# Fitting a nanobody to a helix and an acidic loop of Dfer_3709

A glutamate on a helix, with hydrophobic side chains for neighbours, was the most distinctive residue of this site on the UPF0102 protein Dfer_3709, from Spirosomataceae. The binder was a nanobody, and each trial mutated the best design so far, called the reference. All structures and binding outcomes here came from computation, not measurement.

Target sequence: MSQANDLGRWGETTAASFLAEKGFKIIARNYRNWQSEIDLIAAKDDMLIFIEVKTRTGMAFGMPEEFVNVTKARLIMRAAEQYIFDVDWENDVRFDIISILVLPDGSTDIRHIEDAFSR

Starting nanobody, numbered sequentially along the chain: QVQLVESGGGLVQAGDSLRLSCAASGRTSSISAMGWFRQALGKEREFVAVILQFIGITYYTDSVKGRFTISRDNAKNTVYLQMNSLKPEDTAVYYCARGSAVSKRKMLRPNGYSYWGQGTQVTVSS

Backbone model:
């Protein structure tokens, strides 16, 4: 089991806690559908939110966020569409990114990018 | 902010085929359902067909199953309705519609759709 897998798992747990503290209800973690996976599914105020969690380490402070490439975004949206269809969700949905940077001093910088897949 | 433009309507005879197109422009949500509704003179607007954006699930009203085919070109943001073996009872104004909710219940009803085209007339004579 690689160190990258452990960091990713920790990042998803950290993102879930961050969202819970902001009043989100965590519905599912690591939702898999066919060839794609959604890291977190959460809800707040009748909005269903599909979240990609990106965790990295480094010396960077205030650096730009990473993008979810078009191919991965399409796979995430396909999995989300299947989830919405399966649970018969009737209200709004949104796709977010939570970016977690672990700094050298062990502190974390968490950024919540709302509506990250729209223009 | 979304505009829908239908085309392809016309006057045809029973048994003929028509292909309707609906091009969407403007800001769109990440997930959508697009579909066709029709309204005959003196009647309520009724569901015809719908297609989901990514998984491609389709639904049709019973009276058009086997005759109509809905398809989608995501690159062109365009939805098509291939209408074969047309009957006089298919005469109606056909509307393209787009909605952000893809729930099974909402996508079969007009109130599940926020954006509508102007409509295109299809007239099928005997």
């Amino acid at each position: 089991m690689s160190q990258a897998n452990d960091l990713g798992r920790w990042g998803e747990t950290t993102a879930a806690s961050f969202l819970a503290e902001k009043g989100f209800k965590i519905i599912a973690r690591n939702y898999r559908n066919w060839q794609s996976e959604i890291d977190l599914i959460a809800a707040k105020d009748d909005m269903l939110i599909f979240i990609e969690v990106k965790t990295r380490t480094g010396m960077a402070f205030g650096m730009p966020e990473e993008f979810v490439n078009v191919t991965k975004a399409r796979l995430i949206m396909r999995a989300a569409e299947q989830y919405i269809f399966d649970v018969d969700w009737e209200n709004d949905v949104r796709f977010d990114i939570i970016s977690i940077l672990v700094l050298p001093d062990g502190s974390t910088d968490i950024r919540h990018i709302e509506d990250a897949f729209s223009r | 902010q979304v505009q829908l433009v239908e085309s392809g309507g016309g006057l045809v005879q029973a048994g003929d085929s028509l292909r309707l197109s609906c091009a969407a422009s403007g800001r769109t949500s990440s997930i959508s359902a697009m579909g066709w509704f029709r309204q005959a003179l003196g009647k309520e607007r009724e569901f015809v067909a719908v297609i989901l954006q990514f998984i491609g699930i389709t639904y049709y009203t019973d009276s058009v199953k086997g005759r109509f085919t809905i398809s989608r070109d995501n690159a062109k943001n365009t939805v098509y309705l291939q209408m074969n073996s047309l009957k006089p009872e298919d005469t109606a104004v056909y509307y393209c519609a787009r909605g952000s909710a893809v729930s099974k219940r909402k996508m079969l009803r007009p109130n599940g759709y926020s954006y509508w085209g102007q409509g295109t007339q299809v007239t099928v004579s005997s």

That glutamate, target Glu81, initially hydrogen bonded to the backbone of binder residues 53 to 55 in CDR2. The binder's CDR1 lay against target Phe95, while CDR2 and CDR3 gathered around target Phe85. CDR3 also reached an acidic target loop carrying Asp88 and Glu90.

## CDR1 and its neighbouring loops

Trial 1 introduced p.Ile31Tyr/p.Gly56His/p.Lys104Tyr, and computed binding went down sharply. In the reference, binder Ile31 rested against target Ala80, Glu81 and Phe95, and binder Gly56 grazed Glu81. Binder Lys104 lay on target Phe85 and hydrogen bonded to Asp88 through its backbone. The variant could not be placed reliably. The new rings may have crowded the interface, but no single mutation could be blamed.

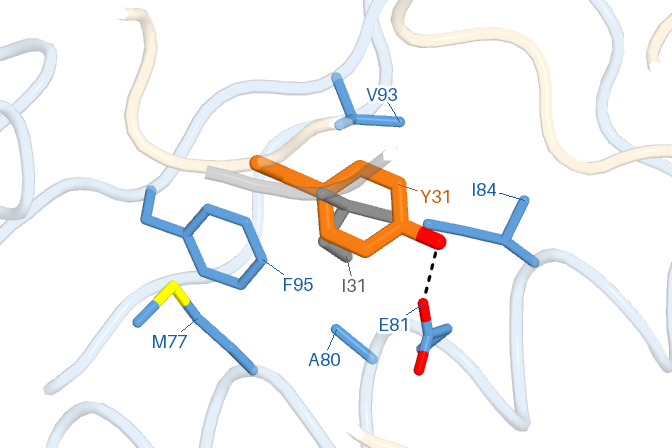
Binder p.Ile31Tyr is shown with the old side chain in gray, the new one in orange, and target residues including Ala80, Glu81 and Phe95 in blue. Throughout, dashed lines are the polar contacts of just the one model drawn; the text counts only contacts that most of the models share.

Trial 2 tested p.Ala101His, which left predicted binding essentially unchanged. The alanine had only brushed target Glu90, whereas histidine hydrogen bonded to that residue's backbone and leaned on target Asn91. Binder Ser103 also gained a hydrogen bond to target Asp88. These bonds may only have repaid the cost of taking polar groups out of water, and the mutation was not kept.

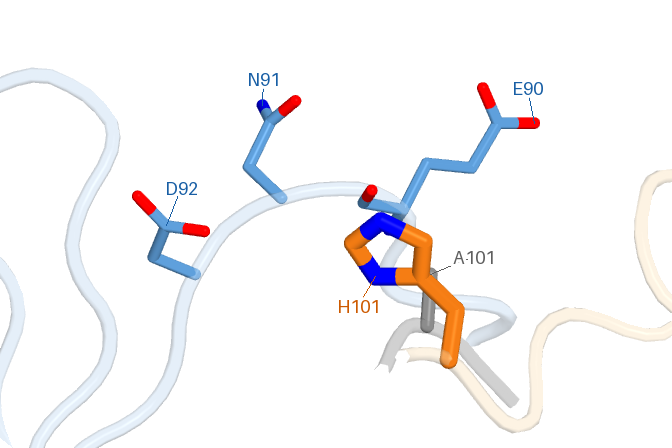
Binder p.Ala101His is shown beside target Glu90, Asn91 and Asp92.

With p.Gln53Ser in trial 3, predicted binding was reduced. Binder Gln53 had bonded to target Glu81 through its backbone, and the serine variant gave no dependable bound structure. Serine offers the same backbone groups, so the contacts did not explain the loss.

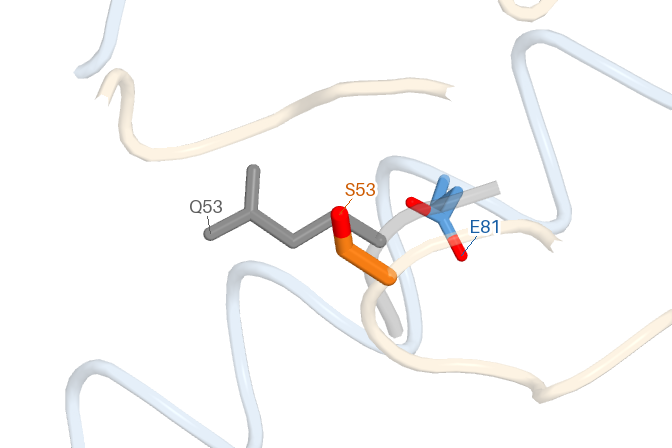
Binder p.Gln53Ser is shown with target Glu81.

The trial 4 variant, p.Ser30Asp/p.Ile31Thr/p.Arg105Tyr, underperformed in silico by a wide margin. Binder Ser30 and Ile31 had both sat against target Phe95, while binder Arg105 formed salt bridges with target Asp88 and Glu90. The new binding mode was too uncertain to read. Plausibly, a more polar CDR1 suited the hydrophobic patch less well, and the shift toward negative charge suited the acidic site poorly. The starting design remained the reference.

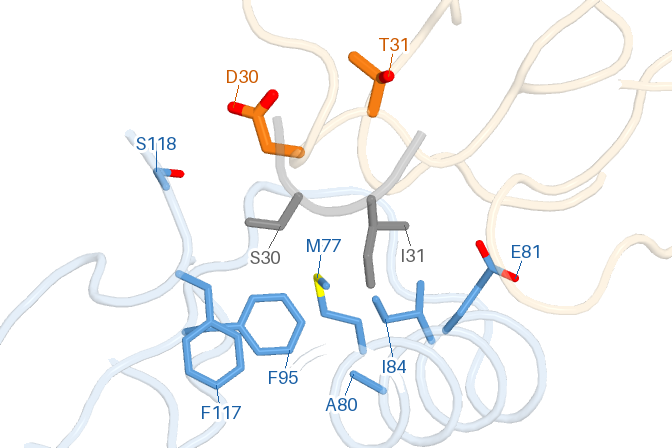
Binder p.Ser30Asp/p.Ile31Thr is laid onto the reference pose, near target Met77, Glu81, Phe95 and Phe117.

## The helix face and the acidic loop

Trial 5 combined p.Ile55Ser/p.Ser103Gly, and computed binding went up. Binder Ile55 had spread over target Arg78, Glu81 and Gln82. Serine kept the backbone hydrogen bond to Glu81 and added a bond from its hydroxyl, a natural partner for a carboxylate. In CDR3, binder Ser103 had rested on target Asp88 and Glu90, whereas glycine bonded backbone to backbone with target Trp89, perhaps helped by its conformational freedom.

Elsewhere, binder Ile57 reached target Gln82, binder Arg105 settled against target Asp88 with a new backbone hydrogen bond, and binder Tyr59 left target Phe85. Either mutation could have driven the gain, and both were carried into the new reference.

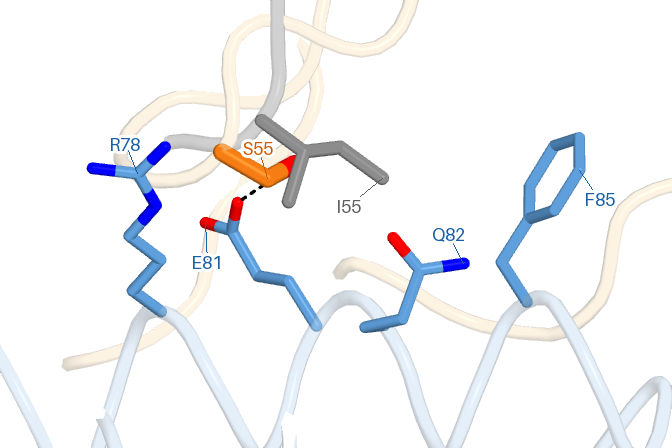
Binder p.Ile55Ser is shown among target Arg78, Glu81, Gln82 and Phe85.

After p.Arg105His/p.Arg109Tyr in trial 6, predicted binding was about the same. Binder Arg105 had formed a salt bridge with target Asp88, and binder Arg109 with target Glu90. The histidine retained only the backbone bond to Asp88, and the tyrosine made no lasting contact. This suggested that the salt bridges contributed little, as is common for ion pairs exposed to water. Neither mutation was adopted.

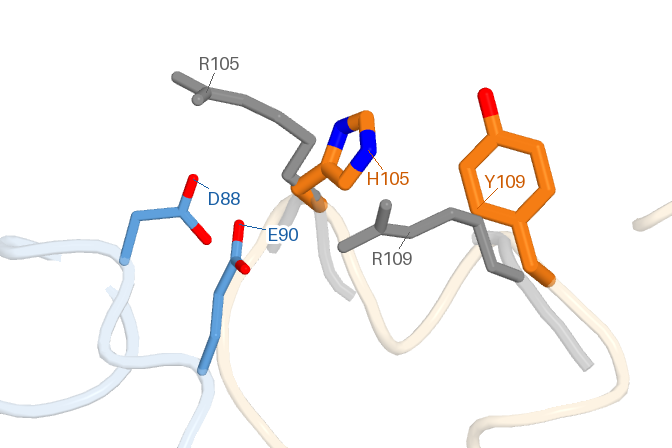
Binder p.Arg105His/p.Arg109Tyr is shown with target Asp88 and Glu90.

Trial 7 made p.Phe54Tyr, and computed binding held steady. Either ring lay against target Arg74, Met77, Arg78 and Glu81, with the backbone bond to Glu81 intact. Such long side chains offer an aromatic ring plenty of nonpolar surface, and the extra hydroxyl apparently added nothing. The reference kept phenylalanine.

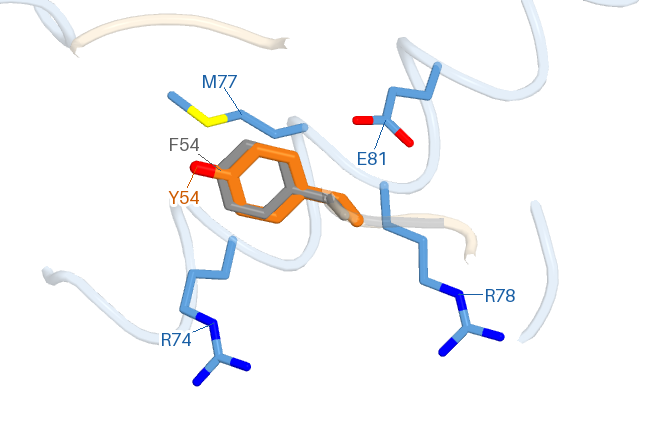
Binder p.Phe54Tyr is shown against target Arg74, Met77, Arg78 and Glu81.

In trial 8, p.Ser30Thr/p.Phe54Tyr/p.Ser55Tyr greatly reduced predicted binding. Binder Ser30 had been touching target Met77, with binder Phe54 on the helix and Ser55 bonded to target Glu81. No trustworthy complex emerged for the variant. Since tyrosine at binder position 54 was tolerated alone, suspicion fell on the other mutations or the combination. One possibility was that tyrosine at 55 held its hydroxyl too far out to replace that of serine.

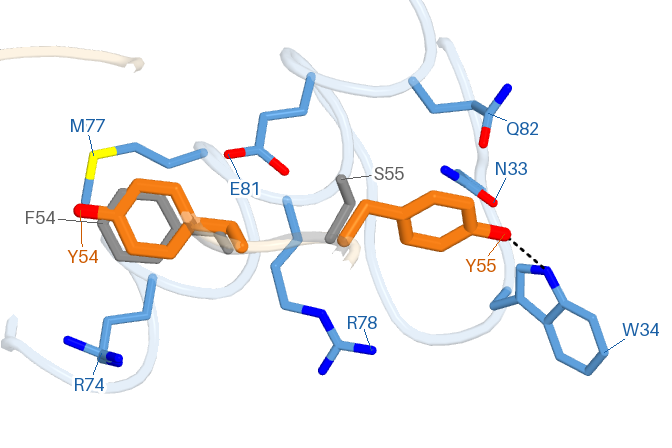
Binder p.Phe54Tyr/p.Ser55Tyr is shown with target residues including Met77, Arg78, Glu81 and Gln82.

The p.Val102Thr variant of trial 9 roughly matched the reference in silico. Valine had skimmed target Ile84, Trp89 and Glu90, and threonine was similarly loose against Ile84, Phe85 and Trp89. Binder Ile31 picked up contact with target Met77. A side chain of nearly the same shape seemed acceptable at this position, but valine stayed.

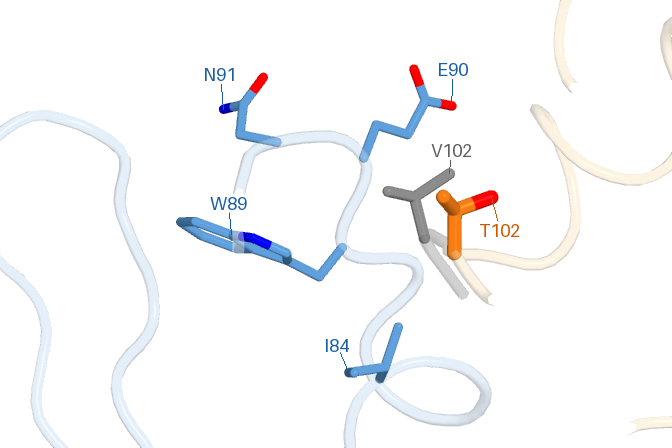
Binder p.Val102Thr is shown near target Ile84, Trp89, Glu90 and Asn91.

## CDR2 along the helix

Trial 10 paired p.Ser55Arg/p.Ile57Met, and computed binding went down. The arginine kept the backbone bond to target Glu81 and gained a hydrogen bond to Gln82, but it gave up serine's side-chain bond and brought positive charge close to target Arg78. Binder Ile57 had fitted against target Gln82 and Phe85, whereas methionine hardly reached Phe85. Binder Tyr59 returned to that ring, and binder Ile31 lost contact with Glu81. Repulsion and looser packing were both plausible causes, and the pair was dropped.

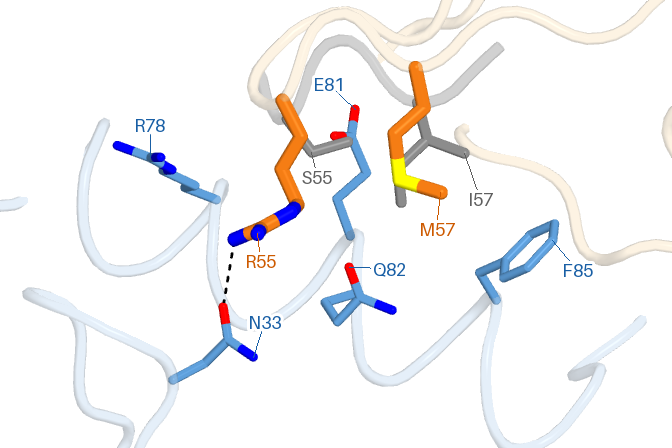
Binder p.Ser55Arg/p.Ile57Met is shown with target Arg78, Glu81, Gln82 and Phe85.

Carrying p.Phe54Arg/p.Gly56Leu, the trial 11 design underperformed the reference in silico. Arginine preserved the backbone bond and most of the ring's contacts, but no longer met target Arg74. Glycine had lightly touched target Glu81, and leucine found no consistent partner. Binder Gln53 also lost its backbone bond to Glu81, and binder Arg105 its packing against target Asp88. Losing the ring or the flexible glycine may have reshaped CDR2, and the reference stood.

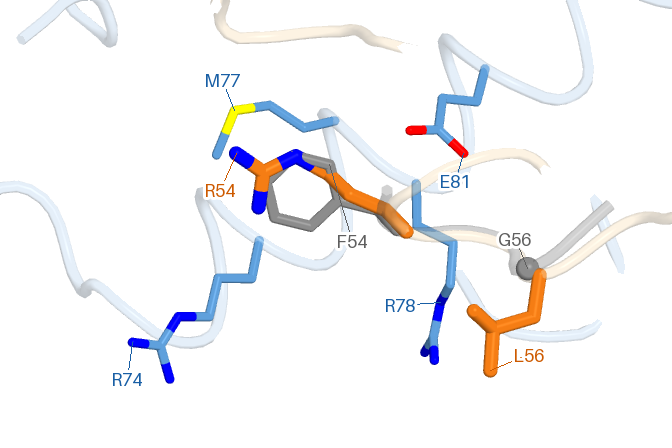
Binder p.Phe54Arg/p.Gly56Leu is shown beside target Arg74, Met77, Arg78 and Glu81.

## CDR3 and the surrounding surface

Trial 12 tested p.Arg105Ser, and predicted binding was improved. Arginine had lain against target Asp88, making a salt bridge and a backbone hydrogen bond. Serine kept the backbone bond and engaged Asp88 with its hydroxyl, while binder Ile31 gained contact with target Met77. A short donor may have held the carboxylate at less cost than immobilizing a long, flexible arginine. This fitted trial 6, where the salt bridge had seemed dispensable. The variant became the reference.

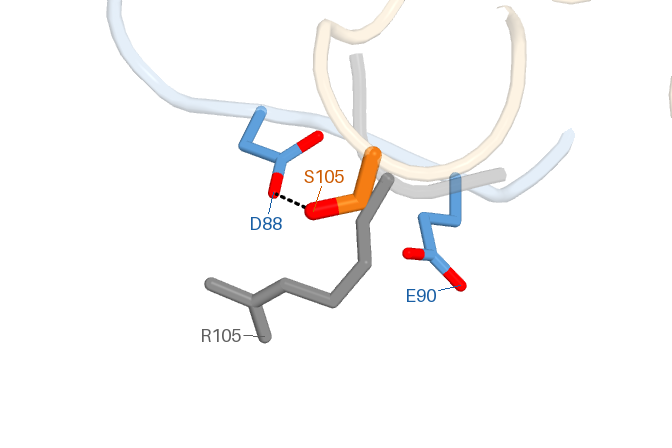
Binder p.Arg105Ser is shown next to target Asp88 and Glu90.

With p.Ser32Arg/p.Val102Trp in trial 13, computed binding went down steeply. Binder residue 32 stayed at the fringe of target Glu81. Binder Val102 had by now settled on target Glu81 and Ile84, and tryptophan extended that footprint to Val93 and Phe95. Binder Ile31, however, lost target Met77, Glu81 and Phe95, suggesting that the indole had displaced it. New contacts from binder Ser55 to Glu81 and from the Ser105 backbone to target Glu90 did not compensate, and neither mutation was retained.

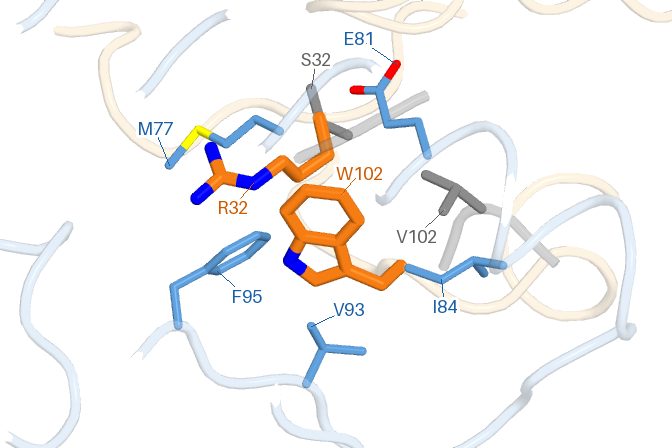
Binder p.Ser32Arg/p.Val102Trp is shown among target Met77, Glu81, Ile84, Val93 and Phe95.

The trial 14 variant, p.Met34Ile/p.Gln53Ser/p.Ala101His, outperformed the reference in silico and replaced it. Binder residue 34 had no stable target contact in either form, and residue 53 only grazed target Glu81 before and after. Unlike alanine, the histidine lightly reached target Glu90, Asn91 and Asp92, while binder Lys106 came away from Glu90.

These contacts did not account for the gain. Alone in the starting design, p.Gln53Ser had reduced predicted binding and p.Ala101His had been neutral. Binder Ile34 may have adjusted the loops from within, or the intervening mutations may have changed what the others did, but no variant separated these possibilities.

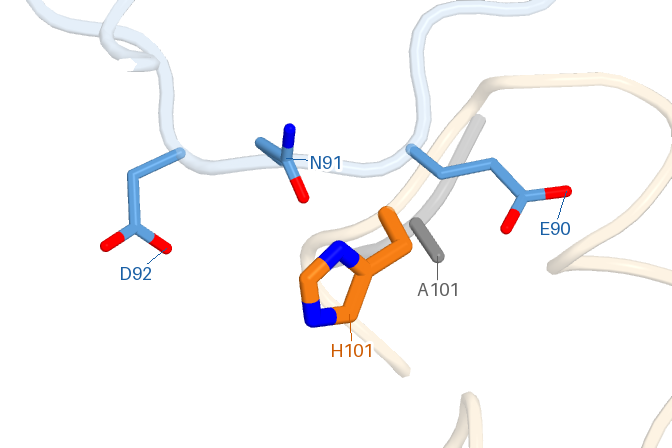
Binder p.Ala101His is shown with target Glu90, Asn91 and Asp92.

Trial 15 introduced p.Leu52Met/p.Val102Leu, and predicted binding was strongly reduced. Binder Leu52 had sat snugly against target Glu81 and Phe85, and binder Val102 against Glu81 and Ile84. Both replacements made only glancing contacts. Binder His101 gained target Val93, but binder Ser32 lost a backbone hydrogen bond to Glu81. Both mutations preserved hydrophobicity, so shape was the likelier problem. The reference was kept.

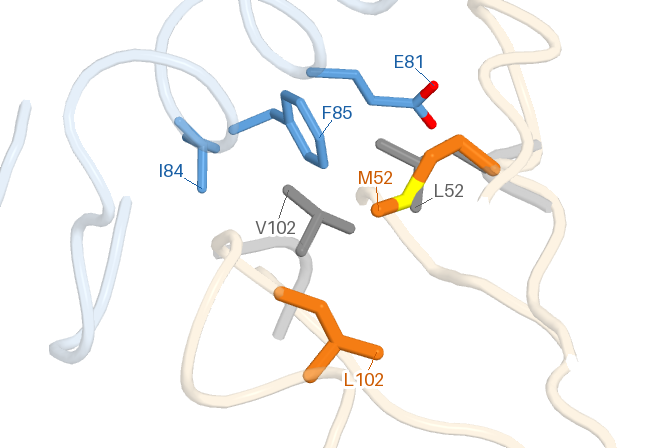
Binder p.Leu52Met/p.Val102Leu is shown by target Glu81, Ile84 and Phe85.

In trial 16, p.Ile57Glu/p.Ser105Asp sent computed binding far down. Binder Ile57 had covered target Gln82 and Phe85, and binder Ser105 had hydrogen bonded to target Asp88. The variant's position on the target could not be established. A carboxylate was probably a poor substitute on the aromatic ring, and aspartate could have repelled Asp88, although the mutations were not tested separately.

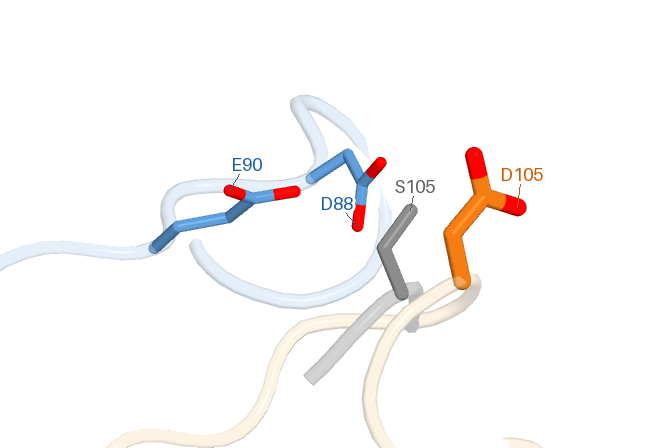
Binder p.Ser105Asp is shown alongside target Asp88 and Glu90.

## The whole interface

The best design overall came from trial 14. It carried p.Met34Ile/p.Gln53Ser/p.Ile55Ser/p.Ala101His/p.Ser103Gly/p.Arg105Ser and far outperformed the starting nanobody in silico.

Final sequence: QVQLVESGGGLVQAGDSLRLSCAASGRTSSISAIGWFRQALGKEREFVAVILSFSGITYYTDSVKGRFTISRDNAKNTVYLQMNSLKPEDTAVYYCARGSHVGKSKMLRPNGYSYWGQGTQVTVSS

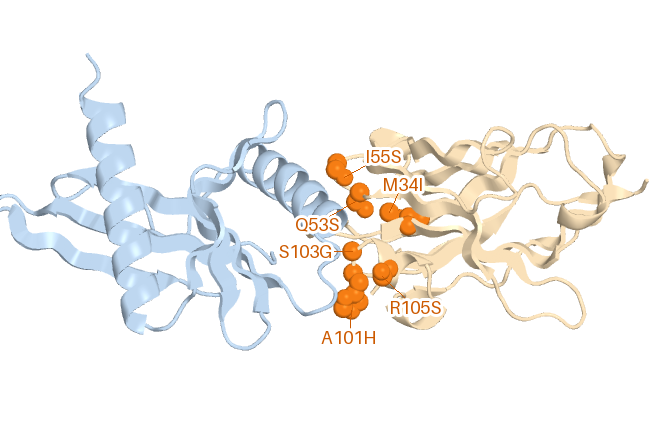
The final complex is shown with the target in pale blue, the binder in pale orange, and side chains that differ from the start as orange spheres.

The predictions favored meeting this target's carboxylates with backbone groups and short hydroxyl side chains. Target Glu81 was held by the backbones of binder Ser32, Phe54 and Ser55, together with the Ser55 hydroxyl. Target Asp88 was held in much the same way by the backbones of binder Lys104 and Ser105 and the Ser105 hydroxyl. Serine at 105 was the only improvement isolated as a single mutation, since serine at 55 arrived with glycine at 103. Salt bridges to the acidic loop appeared optional.

Around these polar anchors, the models favored closely fitted nonpolar side chains. Binder Ile31 covered target Met77, Val93 and Phe95, phenylalanine or tyrosine at binder position 54 lay along the helix, and a valine-sized residue at 102 sat by target Ile84. Binder Leu52, Ile57, Lys104 and Met107 surrounded target Phe85.

The warnings were less certain, because they came from combined mutations. In the binder, the predictions disfavored designs that replaced Ile31, put bulky residues at 55 or 56, enlarged residue 102, swapped branched side chains for methionine at 52 or 57, or placed like charges near target Arg78 or Asp88.